The target was a bacterial DinB-like domain-containing protein with this sequence: MPTQADKWRRRRIHKPSEEGERMTQEMQKPNADQARDLLRHTVATLAYRAGKALRGAPAHFSEFRPAETSRSAGQILTHLADLMDWALSIARGKEEWHNGPSLSWEEGVRRFFASLQAFDTYLASDSPLEAPVEKLFQGPVADALTHVGQIAMLRRLAGAPIRGESYFRADIVSGRVGLEQTPPKREFD

The starting design was a 65-residue minibinder: NRAYDPLAERFAYLLEKERRGTATKRDRANLIVLARAFANRPHPVREAAKAFYDSLPPSEKTFFR

Folding the sequences together gives this model.
């Protein structure tokens, strides 16, 4: 039979369950919402940086490769869109990978931003993320940022470089995930 | 200049294929990109790059907006 000490032990032990649940929910709930908000901002960062690397590409850039065995800029662009479709599939809990079609540069850019918009729309919704936020960044978003850097290098090798920029100062806004972005705040030679 | 430049070597290789009539569509697309890239910078291949690039119709010289 519970004694006064047993009620105190149960309250202390189950108090951590109540206080632990409250503290865990309070810590995780604000942190989880903050983590999702940060992920959404990384998606807007990707849109800004990708748009800069994709605009102004010279004729035939989609087929450009620095060596016969390298992927072309167009193949990297297809992969960027595939990564965003993959990210959305993971977020929905039905992970799928599909290799996208070969497209013109213009069509590939449209596809990438359509896929990116679909992912951002899901992040903006009340729908649950079926994978950890850090994995959604660590995988598809970080992979995409790396490939944007590869496209930026290919631009330079093709003699049509983008200017260096302080992206820390850029006007990057969650939910703004289109090709058109505000002008850079600070660029370099 | 003694420095090797793999992209300039690739340009020269593709230009030779074009002149022999053995360049594929992919070869020609890459040749156009490299010709533009070298036409406006000081490099041993600049004159050849400029000659080829300047011979192209405007439709081959557009930019993605």
């Amino acid at each position: 039979m519970p004694t006064q000490a047993d009620k105190w032990r149960r309250r202390r032990i189950h108090k951590p369950s109540e206080e632990g649940e409250r503290m865990t929910q309070e810590m995780q709930k604000p942190n989880a919402d903050q983590a999702r908000d940060l992920l959404r901002h990384t998606v807007a960062t990707l849109a800004y940086r990708a748009g800069k690397a994709l605009r102004g590409a010279p004729a035939h850039f989609s087929e450009f490769r620095p060596a016969e065995t390298s992927r072309s800029a167009g193949q990297i662009l297809t992969h960027l869109a595939d990564l965003m479709d993959w990210a959305l599939s993971i977020a929905r809990g039905k992970e799928e990978w599909h290799n996208g079609p070969s497209l013109s540069w213009e069509e590939g850019v449209r596809r990438f931003f359509a896929s990116l918009q679909a992912f951002d729309t899901y992040l903006a919704s009340d729908s649950p993320l079926e994978a950890p936020v850090e994995k959604l960044f660590q995988g598809p978003v970080a992979d995409a940022l790396t490939h944007v850097g590869q496209i930026a290098m290919l631009r330079r090798l093709a003699g049509a470089p983008i200017r260096g920029e302080s992206y820390f100062r850029a006007d990057i806004v969650s939910g703004r995930v289109g090709l058109e972005q505000t002008p850079p705040k600070r660029e370099f030679d | 200049n003694r420095a090797y430049d793999p992209l300039a070597e690739r340009f020269a290789y593709l230009l030779e294929k074009e002149r022999r009539g053995t360049a594929t569509k992919r070869d020609r697309a890459n040749l156009i990109v490299l010709a533009r890239a070298f036409a406006n910078r000081p490099h041993p291949v600049r004159e050849a790059a400029k000659a080829f690039y300047d011979s192209l119709p405007p439709s081959e010289k557009t930019f993605f907006r």

The site centred on target residues Leu54 to Glu68, much of that stretch in loops, together with patches around Trp105 and Leu157 to Gly159. The binder met it with two helices and a C-terminal loop. All structures and binding effects described here were computed, and however plausible, they were never measured. Each variant was made from the working design, the best so far, and replaced it only if predicted to bind better.

Ala29Thr, in binder helix 2, was predicted to bind far more weakly. Threonine lay against target His60 and Glu63 just as alanine had, so the contacts did not explain the loss. Its β-branched side chain may have suited the helix or the available space poorly.

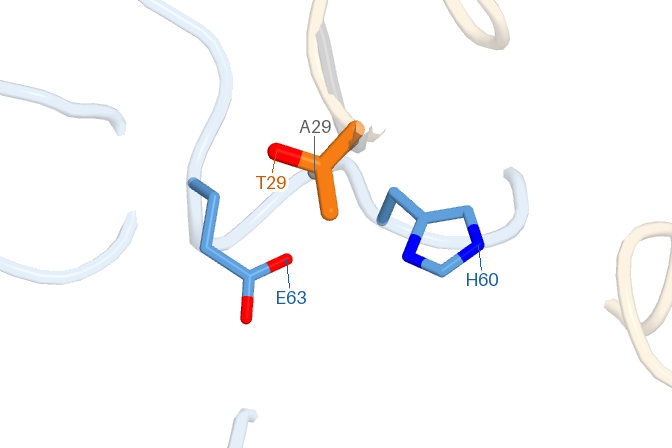
Ala29Thr is shown with the old side chain in gray, the new one in orange, and target His60 and Glu63 in blue. In every panel, a dashed line is a polar contact in that particular model; the text counts only contacts that most of the models share.

With Leu7Met, Ile32Asn and Glu60Thr together, predicted affinity fell steeply. In helix 1, Leu7 had rested on target Pro66 and Leu157, while Ile32 in helix 2 and Glu60 in the loop had both engaged target His60. The variant could not be placed reliably on the target, and no single edit could be blamed.

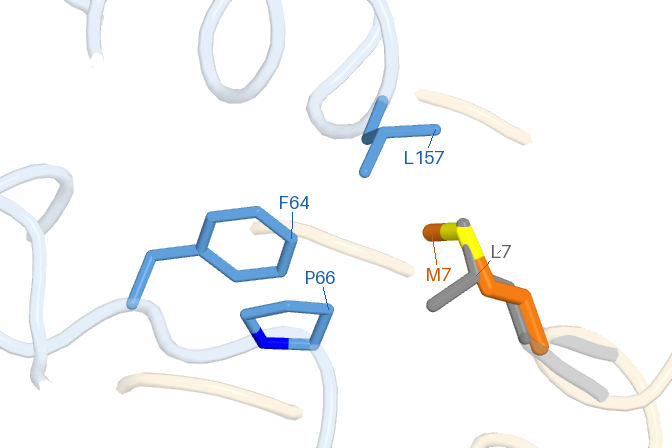
Leu7Met is overlaid on the earlier pose beside target Phe64, Pro66 and Leu157.

Asn30Tyr, Ile32Thr, Glu60Ser and Thr62His came out far behind in the prediction, with no dependable binding arrangement. Asn30, in helix 2, had hydrogen-bonded to the backbone of target Glu63 and Arg65. A bulky tyrosine probably could not reproduce the bonds of that compact amide, although the accompanying edits near target Ala59 and His60 may also have contributed.

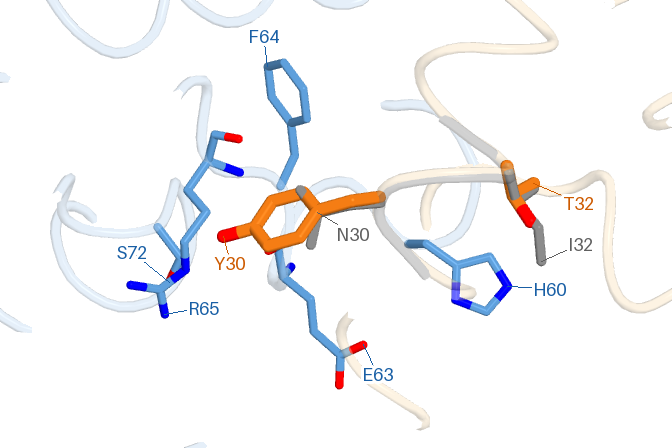
Asn30Tyr and Ile32Thr are overlaid on the earlier pose near target His60, Glu63, Phe64 and Arg65.

Glu60Asp, in the binder's loop, was predicted to bind more tightly. Both acids hydrogen-bonded to target His60. Aspartate is one methylene shorter, so it may have made the same bond with less flexibility to give up. This variant became the working design.

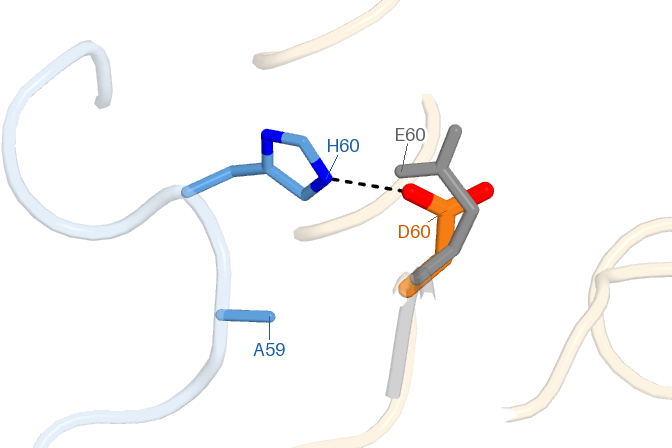
Glu60Asp is shown beside target Ala59 and His60.

Combining Ile32Ser, Thr62Ile and Phe63Leu lowered predicted affinity sharply and left the binder's position uncertain. Ile32 had covered target His60, Thr62 had made a main-chain hydrogen bond with target Ala59, and Phe63 had lain over target Gly56 and Pro58. Lost nonpolar surface at positions 32 and 63 was one possible cause.

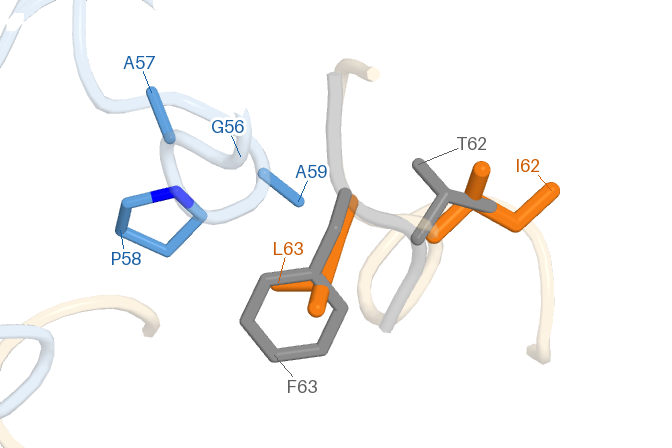
Phe63Leu and Thr62Ile appear alongside target Gly56 to Ala59.

A variant carrying Leu7Tyr, Ala29Ile and Leu34Met was predicted to bind far worse, and no trustworthy complex emerged. The two leucines had made nonpolar contacts, Leu7 with target Pro66 and Leu157, and Leu34 with target Phe64. Isoleucine also put a β-branch at position 29 again, though its effect could not be separated from the others.

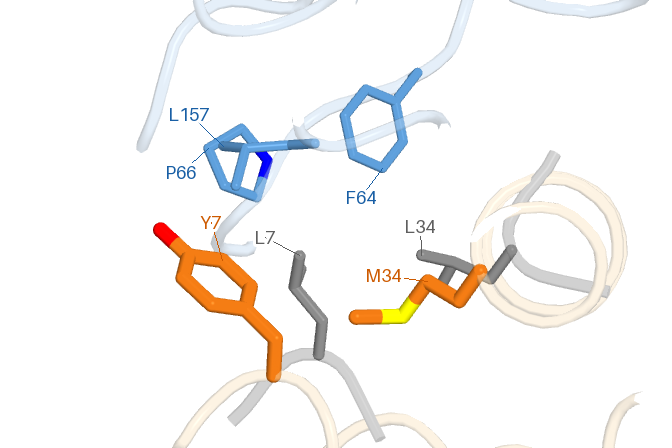
Leu7Tyr and Leu34Met are drawn with target Phe64, Pro66 and Leu157.

Ile32Leu, Arg36Phe, Ala37Ser and Phe64Gly together brought a large fall in predicted affinity, with no reliable placement. The ring of binder Phe64 had nestled among target Leu54, Arg55, Trp105, Glu106, Val109 and Leu179. Glycine had no side chain to fill that space, a likely cost, but the helix 2 edits also altered residues facing target His60, Pro58 and Ala158.

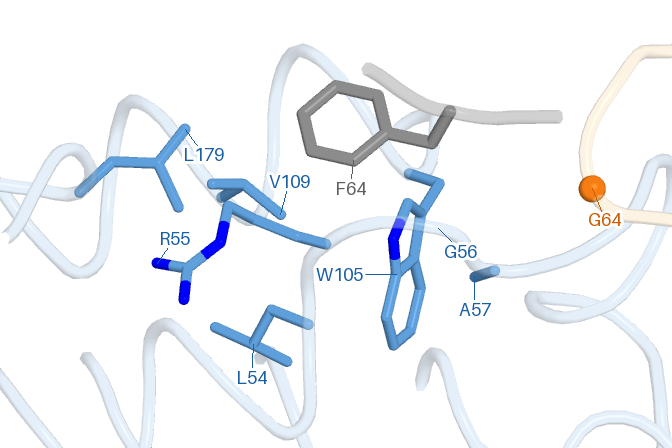
Phe64Gly is overlaid on the earlier pose among target residues including Leu54, Trp105, Val109 and Leu179.

Phe64Glu alone was predicted to bind much more weakly. Glutamate kept the main-chain bond to target Ala57 and touched Ala57 and Trp105, but gave up the bond to Gly56 and most of the ring's contacts. It also brought a negative charge near target Glu106, so repulsion probably added to the lost packing.

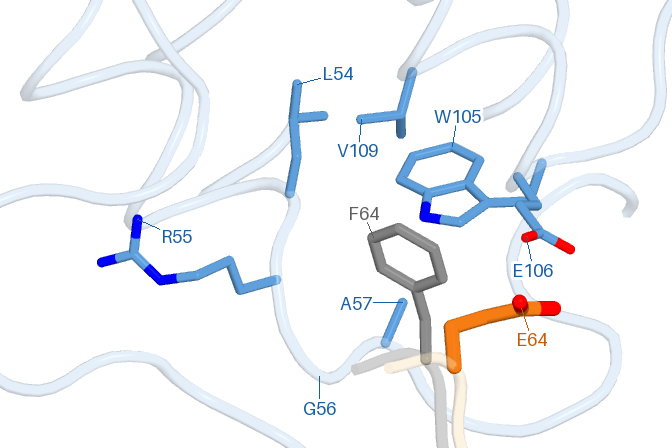
Phe64Glu is shown with target Leu54 to Ala57, Trp105, Glu106 and Val109.

Arg26Ser, Arg36Phe and Phe64Glu, made together, came out ahead in the prediction. Ser26 made no lasting contact, but the edit removed a positive charge from beside target Arg65. Further along helix 2, Phe36 leaned on target Gly159, replacing arginine's hydrogen bonds to the backbone of Ala158 and Gly159. Glu64 again touched target Ala57 and Trp105, now without closely approaching Glu106, and binder Thr62 lost its bond to target Ala59. Since Phe64Glu alone had been costly, one or both arginine edits apparently compensated, perhaps through reduced repulsion or new packing. All three edits entered the working design.

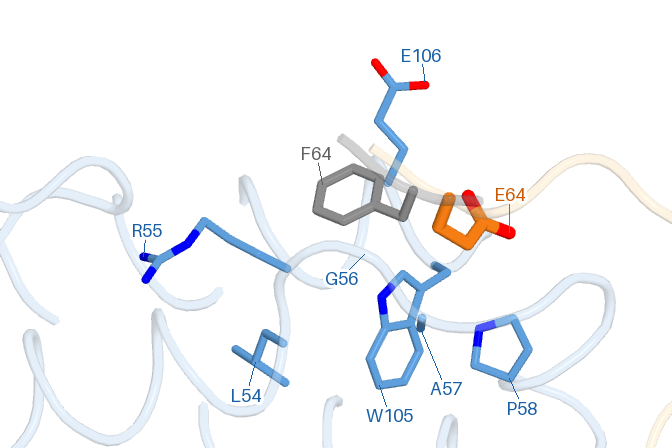
Phe64Glu appears beside target Leu54 to Pro58, Trp105 and Glu106.

Leu7Phe was predicted to bind worse. The ring reached the same target residues, Pro66 and Leu157, but binder Arg10, a helical turn away, lost contact with target Ala67. The added bulk may have disturbed that neighbour without finding a new partner.

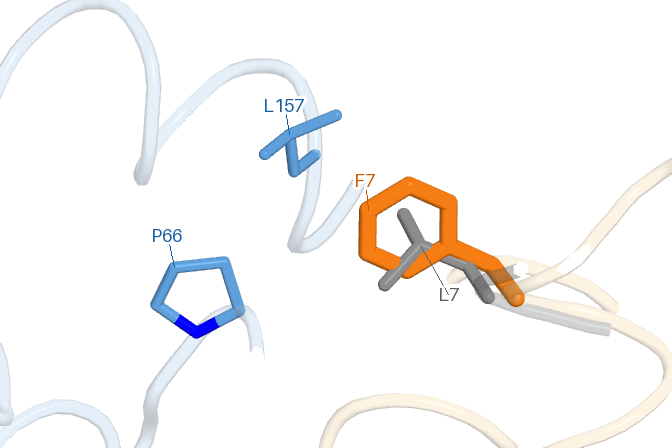
Leu7Phe is drawn against target Pro66 and Leu157.

With Ala29Val, predicted affinity fell a long way. The partners were still target His60 and Glu63. Valine is nonpolar but shaped like threonine, so their similar outcomes pointed to size or branching, more than polarity, as the difficulty.

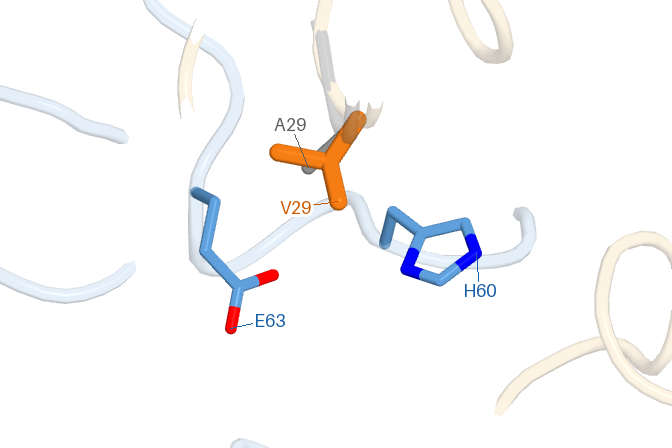
Ala29Val is shown next to target His60 and Glu63.

Asn30Glu, combined with the reversions Phe36Arg and Glu64Phe, was predicted to bind far more weakly and gave no credible pose. Unlike asparagine, a charged glutamate side chain cannot donate hydrogen bonds, which may have broken the link to the backbone of target Glu63 and Arg65.

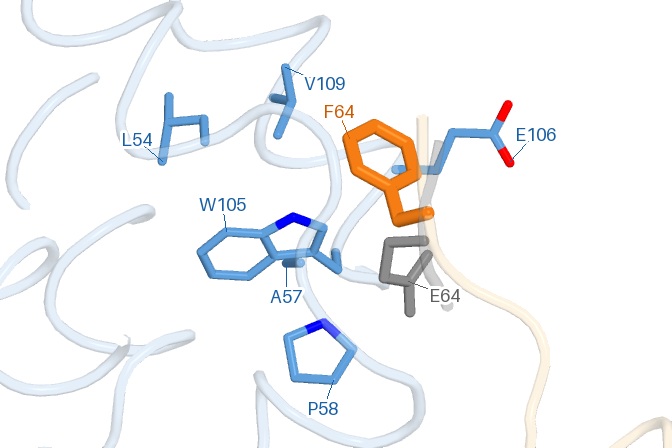
Glu64Phe appears with target Leu54, Ala57, Pro58, Trp105, Glu106 and Val109.

Asn30Glu, Val33Ile and Glu64Phe also came out far behind in the prediction, with the binding geometry unresolved. Val33 had fitted among target His60, Phe64 and Ala158, where isoleucine might have been crowded. Every variant that replaced Asn30 had fared very poorly, although none changed it alone.

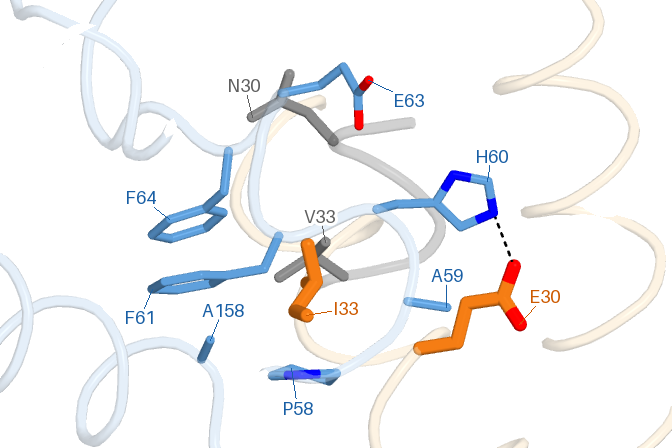
Val33Ile and Asn30Glu are shown near target residues including His60, Glu63, Phe64 and Ala158.

Asp60Phe lowered predicted affinity. The binder still hydrogen-bonded to target His60 at this position, but through its backbone. The loss suggested that a carboxylate was a better partner for the histidine than a nonpolar ring.

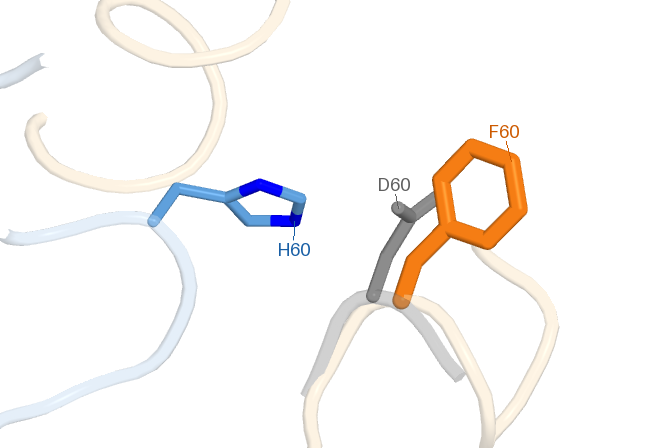
Asp60Phe is drawn beside target His60.

With Ala3Ile, Pro6Leu and Arg20Ala in helix 1 and Asn40Gln in helix 2, predicted affinity rose. None of the replaced residues had made a persistent target contact. Gln40, longer than asparagine, reached the backbone of target Gly159 with a hydrogen bond. Ile3 only grazed target Leu157, and Leu6 and Ala20 stayed off the interface. Binder Tyr4 also settled against target Leu157, and Phe36 against target Pro58. Any of these changes could have helped, and all four edits were carried into the working design.

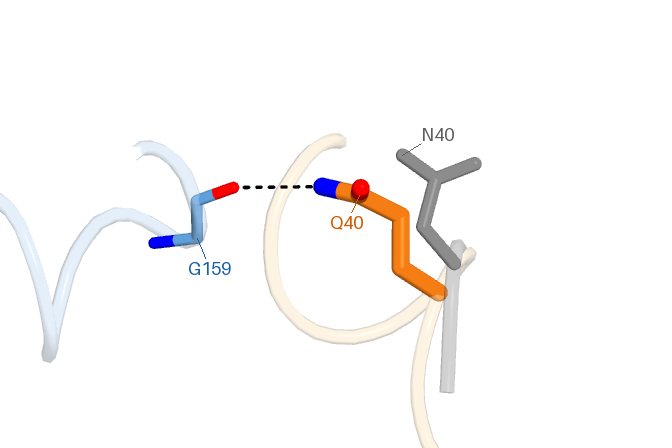
Asn40Gln is shown with target Gly159.

Tyr4Trp, Arg10Lys, Ser26His and Glu64Met were together predicted to bind worse. Positions 4 and 26 kept their contacts, and Met64 added packing against target Phe61 and a main-chain bond to target Gly56, as binder Arg65 lost its own bond there. Lys10 still bonded to the target backbone but lacked arginine's salt bridge to Glu68 and its contacts with Pro66 and Ala67. Those losses may have outweighed any gain in the loop.

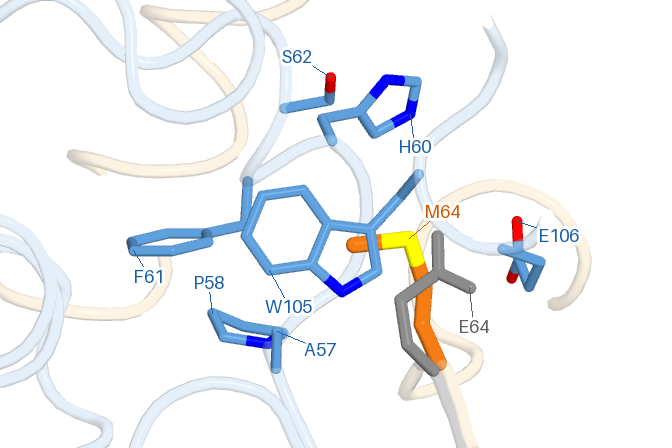
Glu64Met appears among target residues including Ala57, Phe61 and Trp105.

Ala29Tyr, Phe36Ala and Glu64Phe came out behind in the prediction. Binder Phe64 regained its broad contacts around target Trp105, but Ala36 no longer reached target Pro58, and binder Arg65 lost its bond to target Gly56. Tyr29 still met target His60 and Glu63. Restoring the ring at position 64 was evidently not enough to offset the other changes.

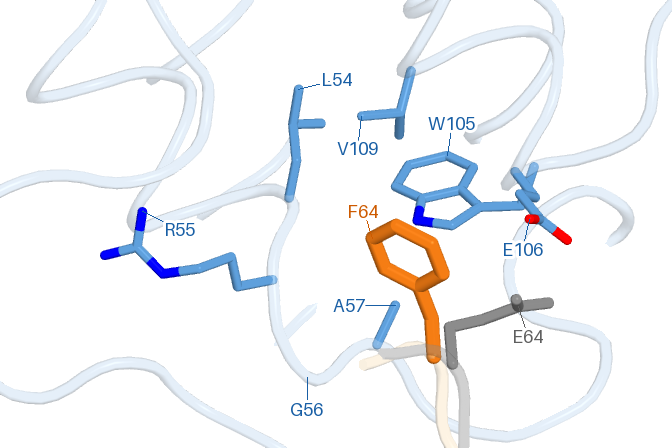
Glu64Phe is drawn with target Leu54 to Ala57, Trp105, Glu106 and Val109.

The best design overall therefore carried Ala3Ile, Pro6Leu, Arg20Ala, Arg26Ser, Arg36Phe, Asn40Gln, Glu60Asp and Phe64Glu. It was predicted to bind far better than the start, through a confidently modelled interface.

Its sequence was: NRIYDLLAERFAYLLEKERAGTATKSDRANLIVLAFAFAQRPHPVREAAKAFYDSLPPSDKTFER

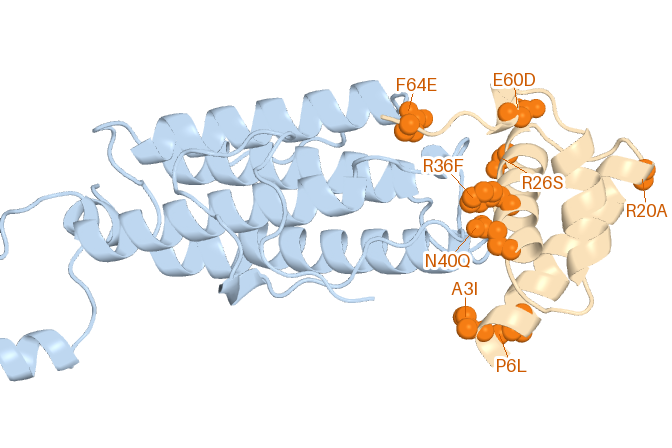
The whole complex is shown with the target in pale blue, the binder in pale orange, and side chains that differ from the start as orange spheres.

For this target, the predictions favored a closely fitted helix 2, with a small Ala29, an amide at Asn30 to bond with the target backbone, and nonpolar Ile32, Val33 and Leu34 over target His60 and Phe64. Around that core they favored leucine at binder position 7, arginine at 10 to pair with target Glu68, and a short acid at 60 for target His60. Single edits supported the choices at 7, 29 and 60. The rest were inferred from combinations, as were an uncharged Ser26, an aromatic Phe36 and the longer amide of Gln40. The changes to avoid were β-branching at 29, a ring at 7 or 60, probably any loss of Asn30, and removal of the binder's Phe64 ring without compensating edits elsewhere.